# A nanobody against the helical face of a hemerythrin

Target, hemerythrin from Oxalicibacterium faecigallinarum: MSENIYEALRASHELQRTLCRKMLRASPKGDNRKALAKELAEELAAHAAAEERFLYAPILMNDMGLDPSRHALSEHHKIDEAVEKLSSLDPSGEAWLNHAKELSKLVHHHLKEEEKKFFQISGKILSDTQKTRLATQYRKDYQRMHHVLASK

Starting nanobody (VHH): EVQLVESGGGLVQPGGSLRLSCAASGVTLSNAFVGWFRQAPGKGREFVATHYARYLSDRTNYADSVKGRFTISRDNAGNSVYLQMNSLRAEDTAVYYCLFIVFSSSDSDKASYYWGQGTQVTVSS

This is the structural model for those sequences.
Amino acid sequence: MSENIYEALRASHELQRTLCRKMLRASPKGDNRKALAKELAEELAAHAAAEERFLYAPILMNDMGLDPSRHALSEHHKIDEAVEKLSSLDPSGEAWLNHAKELSKLVHHHLKEEEKKFFQISGKILSDTQKTRLATQYRKDYQRMHHVLASK
Amino acid sequence: EVQLVESGGGLVQPGGSLRLSCAASGVTLSNAFVGWFRQAPGKGREFVATHYARYLSDRTNYADSVKGRFTISRDNAGNSVYLQMNSLRAEDTAVYYCLFIVFSSSDSDKASYYWGQGTQVTVSS
């Protein structure tokens, strides 16, 4: 059976959870905090870009999907602001750790709510054929975004 | 009072061009998710183009039917969003609406969305 969009998205969700955990456990000395925060930021950006294109945009066209999509986009925006703020802080400092914990909370909240609520709503809107086609499109765009972000 | 006013629609021949504008008042477009949607008579609303500024990359999406022909842009200083439409076809005939989703910096549950009143685009020989 072909992969559906929710299986593809959950793969990134698990990686995001893992990266958050590693980032919070990293030593303040050396480059591990900076490297893990960068890896998390790139994963969040690639995932969100492909997800907005191949899940949120199709869902926005349905009356049932407008409010959930608005909420999900608001959470992506809040996560983006938190990632940008974290990048401006000294990785060895207490302020960095406090903000990294806040970012992790935002990510976990978003992923849990999306998996529990948004996926169910989108499941009522999308056909089985759409779910498998969107998975292929999402993975292609997700990979493309990672290549773009790695070359900056 | 928040208002979105579309303009720039009209009658144009196939292959022609139009530029739609959406001017906002009562709300600031900075960091807003913006989009253009269209609705032909007797059809449902169709996504056309969206733009959302992101920390690491700007996010611009187009419907497959308009890729390469339409370009969304915004002018935050002028509080306006544009849709440049080139190589117009009869099937592009519709009322075009702009959509803004404005985020709260403190609470994602308080994001608001606004629709414009629409501007008619007619592509006909």

Residues are numbered sequentially along each chain, without an antibody numbering scheme. The site is mostly helical. In the starting design, the nanobody's CDR2 reaches target A41, A45, A49 and L149, along with the acidic E52, D80 and E84. CDR3 lies along the target stretch from L66 to H77, while CDR1 and the framework cover target A57, L60 and M61.

All structures and binding outcomes here come from computation, not measurement. Each variant is built on the incumbent, the best design so far, and compared with it.

## CDR3 and target residues 66 to 81

The first variant, Y113F, removes the hydroxyl from a CDR3 tyrosine that rests against target L66 and R70 and hydrogen-bonds to D67. It comes out behind in the prediction. Phenylalanine keeps the packing but loses the hydrogen bond, which suggests that the hydroxyl makes a useful link to the carboxylate.

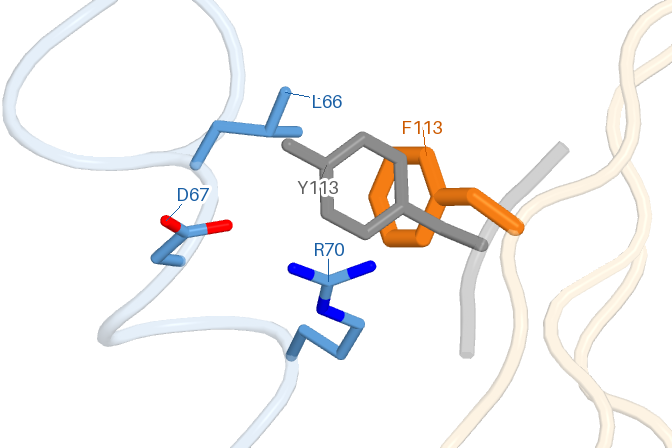
Y113F beside target L66, D67 and R70, with the old side chain in gray, the new one in orange and target residues in blue. Each close-up shows one of several predicted models, with close polar atoms joined by dashes; only those that persist from model to model count as bonds in the text.

S108E replaces a CDR3 serine lying against target S74 and E75. The substitution is predicted to impair binding. Glutamate only grazes target K78, and in CDR2, Y52 and Y55 lose contacts with target H77, V83 and S87. A longer, acidic side chain may be unwelcome so near target E75.

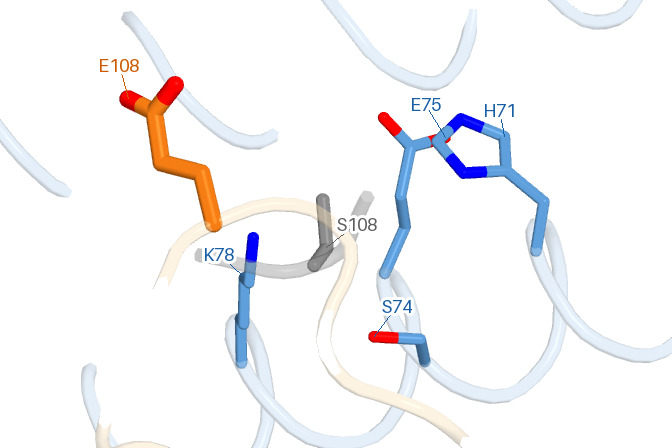
S108E with target H71, S74, E75 and K78.

S105Y puts an aromatic ring on a CDR3 residue that just brushes target E81. This variant is a poorer predicted binder. The tyrosine finds target K78, but the pose shifts: binder Y52 gains a hydrogen bond to target E52, while CDR2 loses packing against target H77, D80 and V83. The ring's new contact apparently does not repay the rearrangement.

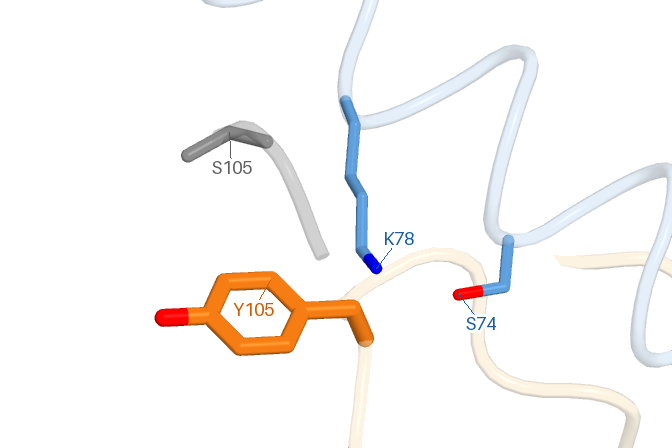
S105Y near target S74 and K78, with the old binder laid onto the new pose.

## CDR2 and CDR3 around target A49 and R70

R59G and A111I come together. Binder R59 lies against target A49, and binder A111 contacts target R70 through both packing and a backbone hydrogen bond. The pair is predicted to diminish binding sharply. No reliable pose emerges, so contacts cannot explain the result. Glycine may loosen CDR2, or isoleucine may crowd target R70, but the two effects cannot be separated.

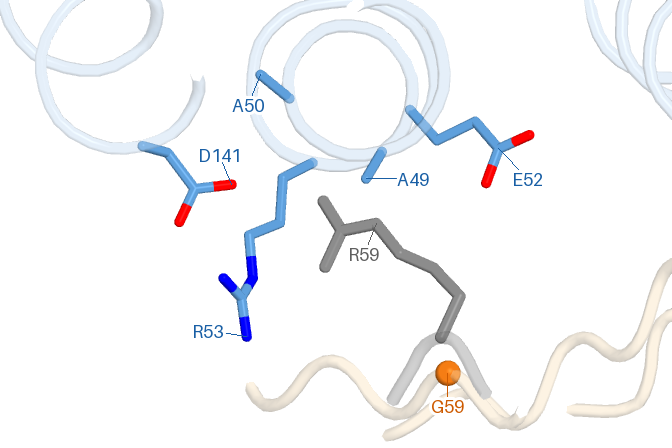
R59G with target A49, A50, E52, R53 and D141, the variant laid onto the earlier design's pose.

Y113Q offers a flexible amide in place of the tyrosine that meets target L66, D67 and R70. It is predicted to be deleterious. Glutamine still lies against target L66 and R70, and binder R59 picks up target E52, but the hydrogen bond to D67 is gone. Both replacements at 113 lose this bond, so tyrosine's reach and hydroxyl probably matter together.

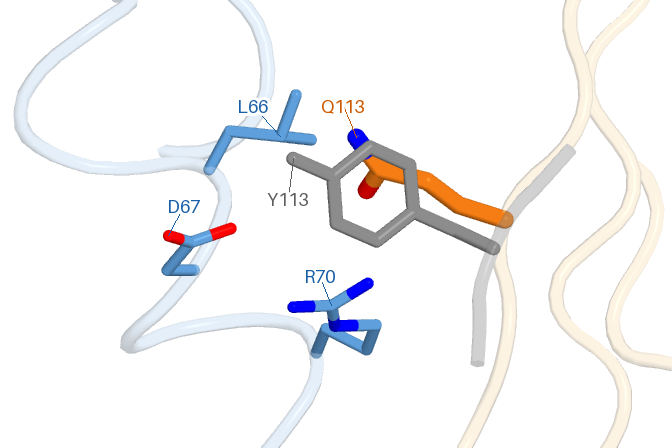
Y113Q with target L66, D67 and R70.

## The middle of the site, near target L73 and H77

F103T shrinks a CDR3 residue that spans target L73, S74 and H77. The variant comes out ahead in the prediction and becomes the incumbent. Threonine keeps target L73 and H77 while releasing S74. Binder R54 now hydrogen-bonds to H77, displacing Y52 as its CDR2 contact, and binder I101 reaches target L60. A compact side chain plausibly lets the neighbouring residues settle closer.

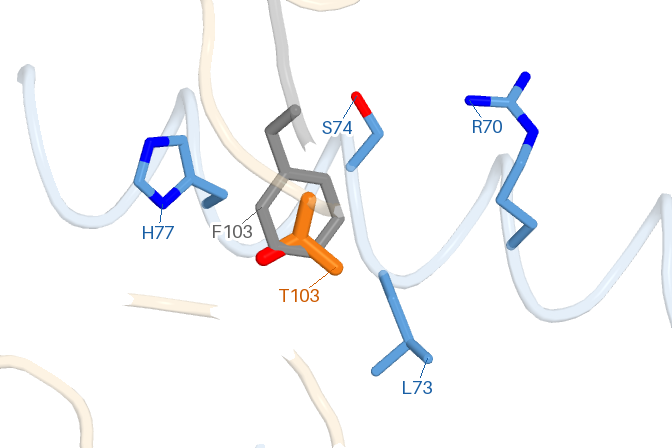
F103T with target R70, L73, S74 and H77.

The next variant combines N31D, at a CDR1 residue touching target H77, with K110Y, at a CDR3 residue that skims target R70. It is a poorer predicted binder. Y110 lies against target D67, R70 and H71, while D31 has no stable partner. The pose shifts, costing the framework its F37 contact with target L60 and its R45 salt bridge to target D63. Those losses may outweigh the gains, though neither substitution can be singled out.

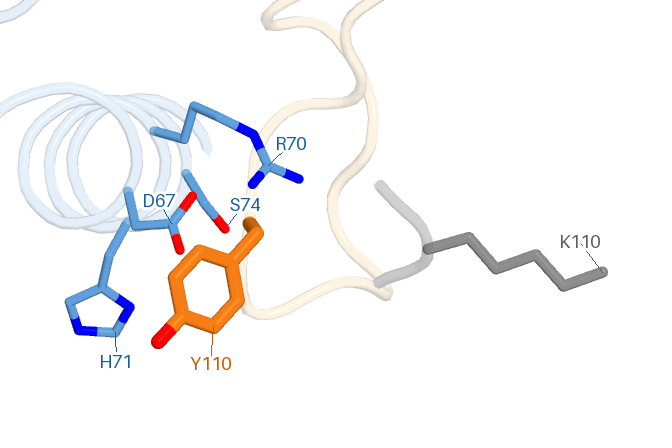
K110Y with target D67, R70, H71 and S74, the old binder laid onto the new pose.

## CDR3 from base to tip

D107L changes a CDR3 aspartate that has no lasting contact with the target. The substitution is predicted to diminish binding. Leucine finds no partner either, so the contacts offer no explanation. An exposed hydrophobic group or an altered loop shape could be responsible.

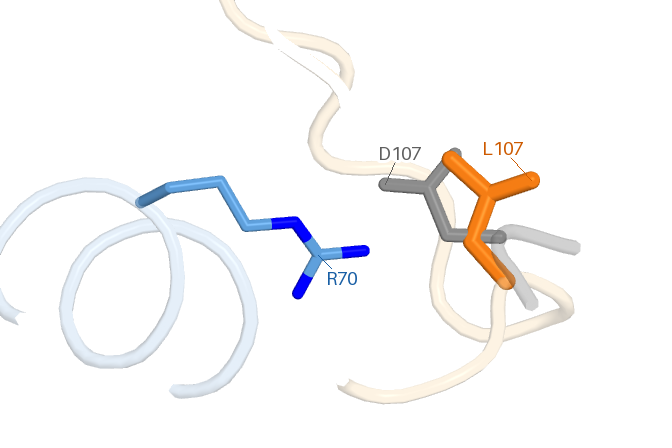
D107L with target R70.

L99D and D109I trade polarity at two CDR3 positions. Binder L99 sits against target L60, while D109 by now only grazes target R70. This variant falls far behind in the prediction. D99 forms a salt bridge with target R70, and I109 brushes K78. The pose shifts, and despite new contacts elsewhere, binder F33 leaves target L60, R45 leaves D63, and R54 loses its bond to H77. A new salt bridge seems poor compensation for disturbing the hydrophobic patch.

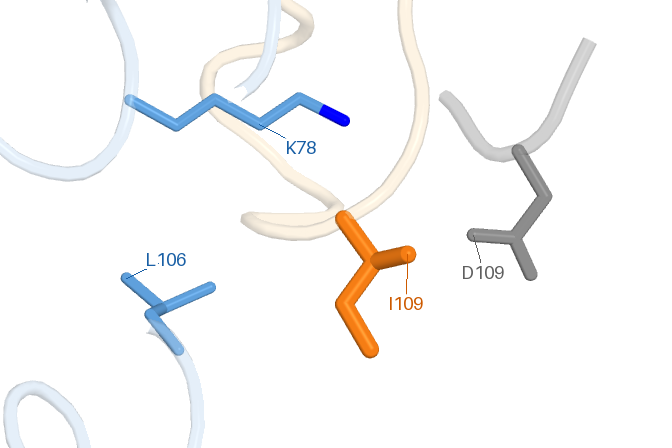
D109I with target K78 and L106, the old binder laid onto the new pose.

L99Q alters the same partner of target L60, alongside S105N at a serine lightly touching target H77 and E81. The pair is predicted to be strongly deleterious. Q99 only skims target L66, and N105 skims S74 and H77. The pose moves again, separating binder F37 from target L60 and binder R45 from D63. Both polar replacements at 99 abandon L60, which suggests a need for a hydrophobic side chain, although neither is tested alone.

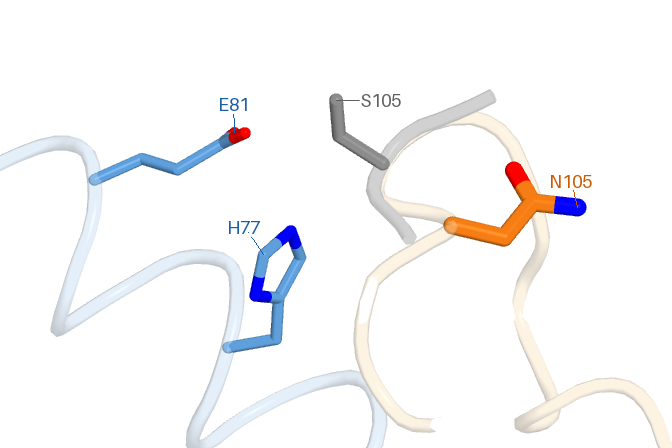
S105N with target H77 and E81.

## Around target H77 and D80

T103S removes a methyl group from the binder threonine resting against target L73 and H77. It is predicted to impair binding severely. Serine contacts target S74 instead, and CDR2 suffers too: R54 loses its bond to target H77, Y55 its packing with E84, and R59 its salt bridge to D80. Position 103 appears to need a close fit, with phenylalanine too large and serine too small.

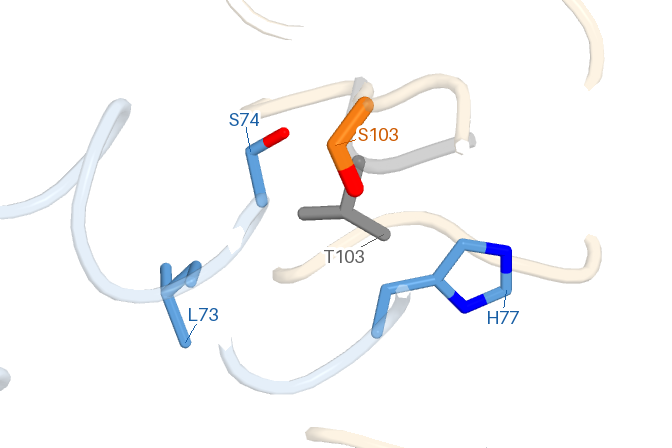
T103S with target L73, S74 and H77.

R54G removes a CDR2 side chain that lies against target H77 and D80, hydrogen-bonding to the first and forming a salt bridge with the second. The substitution is predicted to boost binding, and this variant takes over as the incumbent. Glycine makes only faint contact with target D80. Binder Y52 now supplies the hydrogen bond to H77, giving up target E52 and L73. Relief of crowding or extra backbone freedom may be worth more here than the arginine's contacts.

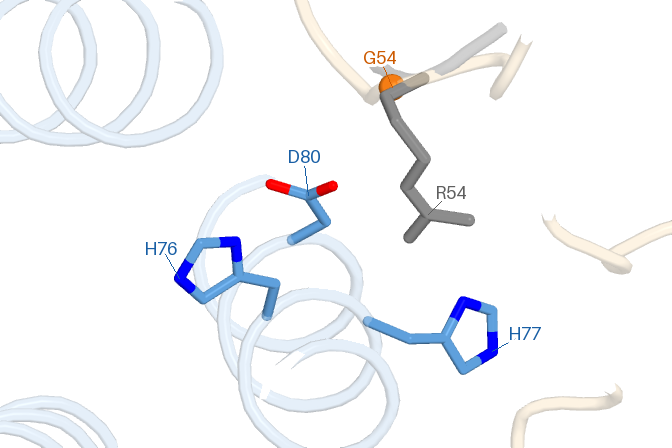
R54G with target H76, H77 and D80.

T103F restores the original ring where binder threonine meets target L73 and H77. It comes with S108P, at a serine now loosely touching target R70, H71, S74 and K78. The variant comes out behind in the prediction. F103 regains target S74, and P108 lies against S74 and E75, but binder I101 loses target L60 and R45 loses L60 and M61. This fits the earlier preference for threonine, though proline may contribute.

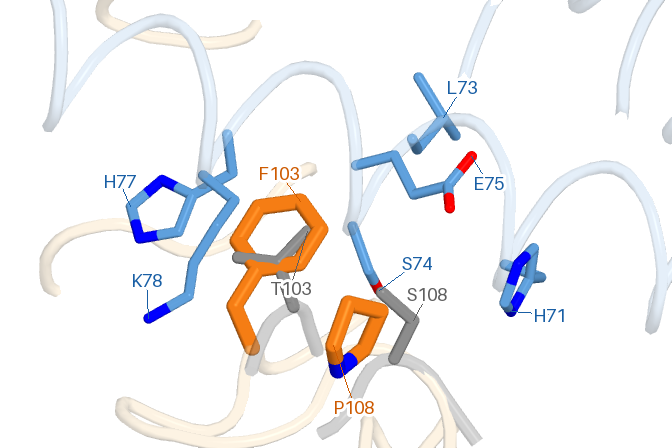
T103F and S108P with target H71, L73, S74, E75, H77 and K78.

## CDR1 and CDR2 across target residues 41 to 80

L56M and R59G both alter CDR2. L56 contacts target A41, A45 and L149, with a backbone hydrogen bond to K152. R59 lies against target A49 and now forms salt bridges with E52 and D80. The result is a much poorer predicted binder. M56 keeps target A45 and L149 and adds M145, but loses A41 and K152. G59 only brushes target R53, and framework contacts with target A57 and M61 fall away. Both variants containing R59G fare very badly, which implicates the arginine without isolating it.

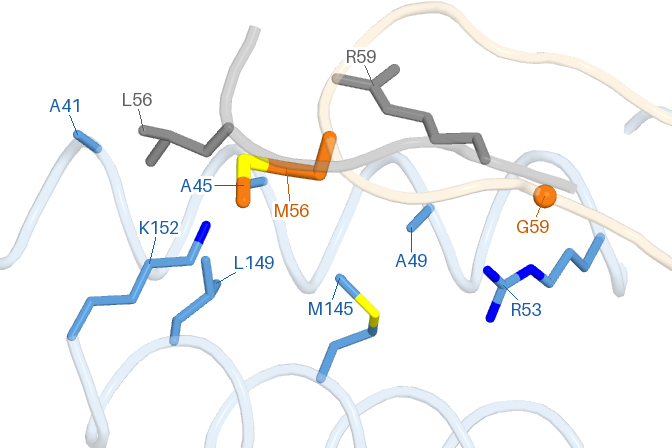
L56M and R59G with target A41, A45, A49, R53, M145, L149 and K152.

N31D returns, this time with Y52R. Binder N31 now only grazes target H77, while Y52 rests against that histidine and hydrogen-bonds to it. The pair is predicted to improve binding and is carried forward. R52 forms salt bridges with target E52 and D80 and lies against H76, while D31 settles against H77. Binder S57 and D58 add hydrogen bonds with target A45 and R53. Charge complementarity at 52 is an attractive explanation, but the gain belongs to the pair.

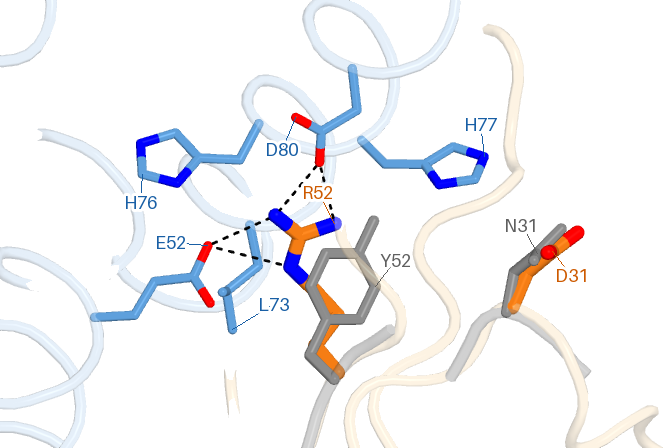
Y52R and N31D with target E52, L73, H76, H77 and D80.

F33I changes the CDR1 ring that spans target L60 and L73. With it comes D58W, at a CDR2 aspartate holding target R53 by a salt bridge and a backbone hydrogen bond. Together they are predicted to diminish binding greatly. I33 keeps only target L73, and W58 finds no stable contact. Binder Y55 also loses target E84 and S87, and L56 loses A41. Shorter hydrophobic reach and the lost charge pair could each be responsible.

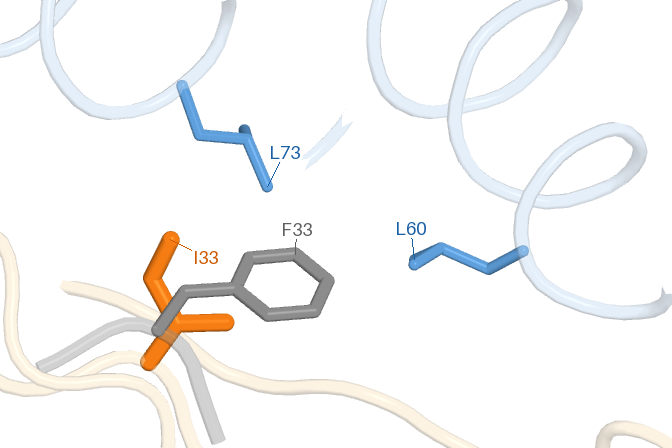
F33I with target L60 and L73.

## The whole interface

The best design overall carries N31D, Y52R, R54G and F103T. It is a far better predicted binder than the starting nanobody, and its interface is modelled with confidence.

Final sequence: EVQLVESGGGLVQPGGSLRLSCAASGVTLSDAFVGWFRQAPGKGREFVATHRAGYLSDRTNYADSVKGRFTISRDNAGNSVYLQMNSLRAEDTAVYYCLFIVTSSSDSDKASYYWGQGTQVTVSS

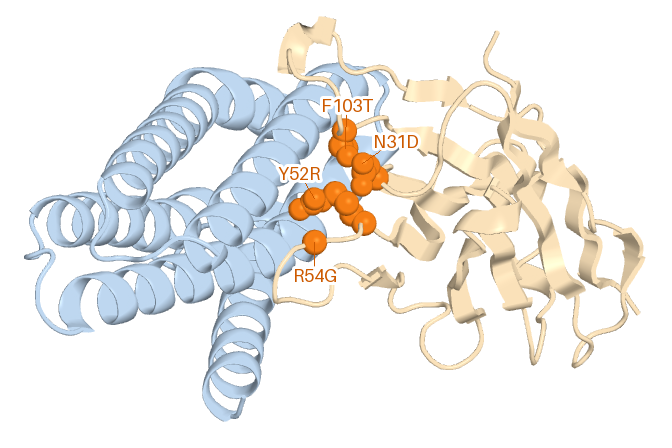
The final complex, with the target in pale blue, the binder in pale orange and side chains that differ from the start as orange spheres.

The predictions favor hydrophobic cover over target A57, L60, M61 and L73, supplied by binder F33, F37, F47 and I101, with leucine retained at 99. They favor threonine at 103 against target L73 and H77, and tyrosine at 113 to reach target D67.

In CDR2, the preferred arrangement has arginines at 52 and 59 facing target E52 and D80, glycine at 54, and aspartate at 58 facing target R53. Binder D31 meets target H77, Y55 and L56 cover the edge at target S87 and A45, and R45 pairs with target D63. Of the favored residues, only those at 54, 103 and 113 are supported by single substitutions.

The predictions disfavor polar residues at 99, glycine at 59, serine or phenylalanine at 103, and the bulkier replacements tried from 105 to 111, though many of these are tested only in pairs. New contacts tend not to help when they come with a shifted pose or a weaker hold on target L60.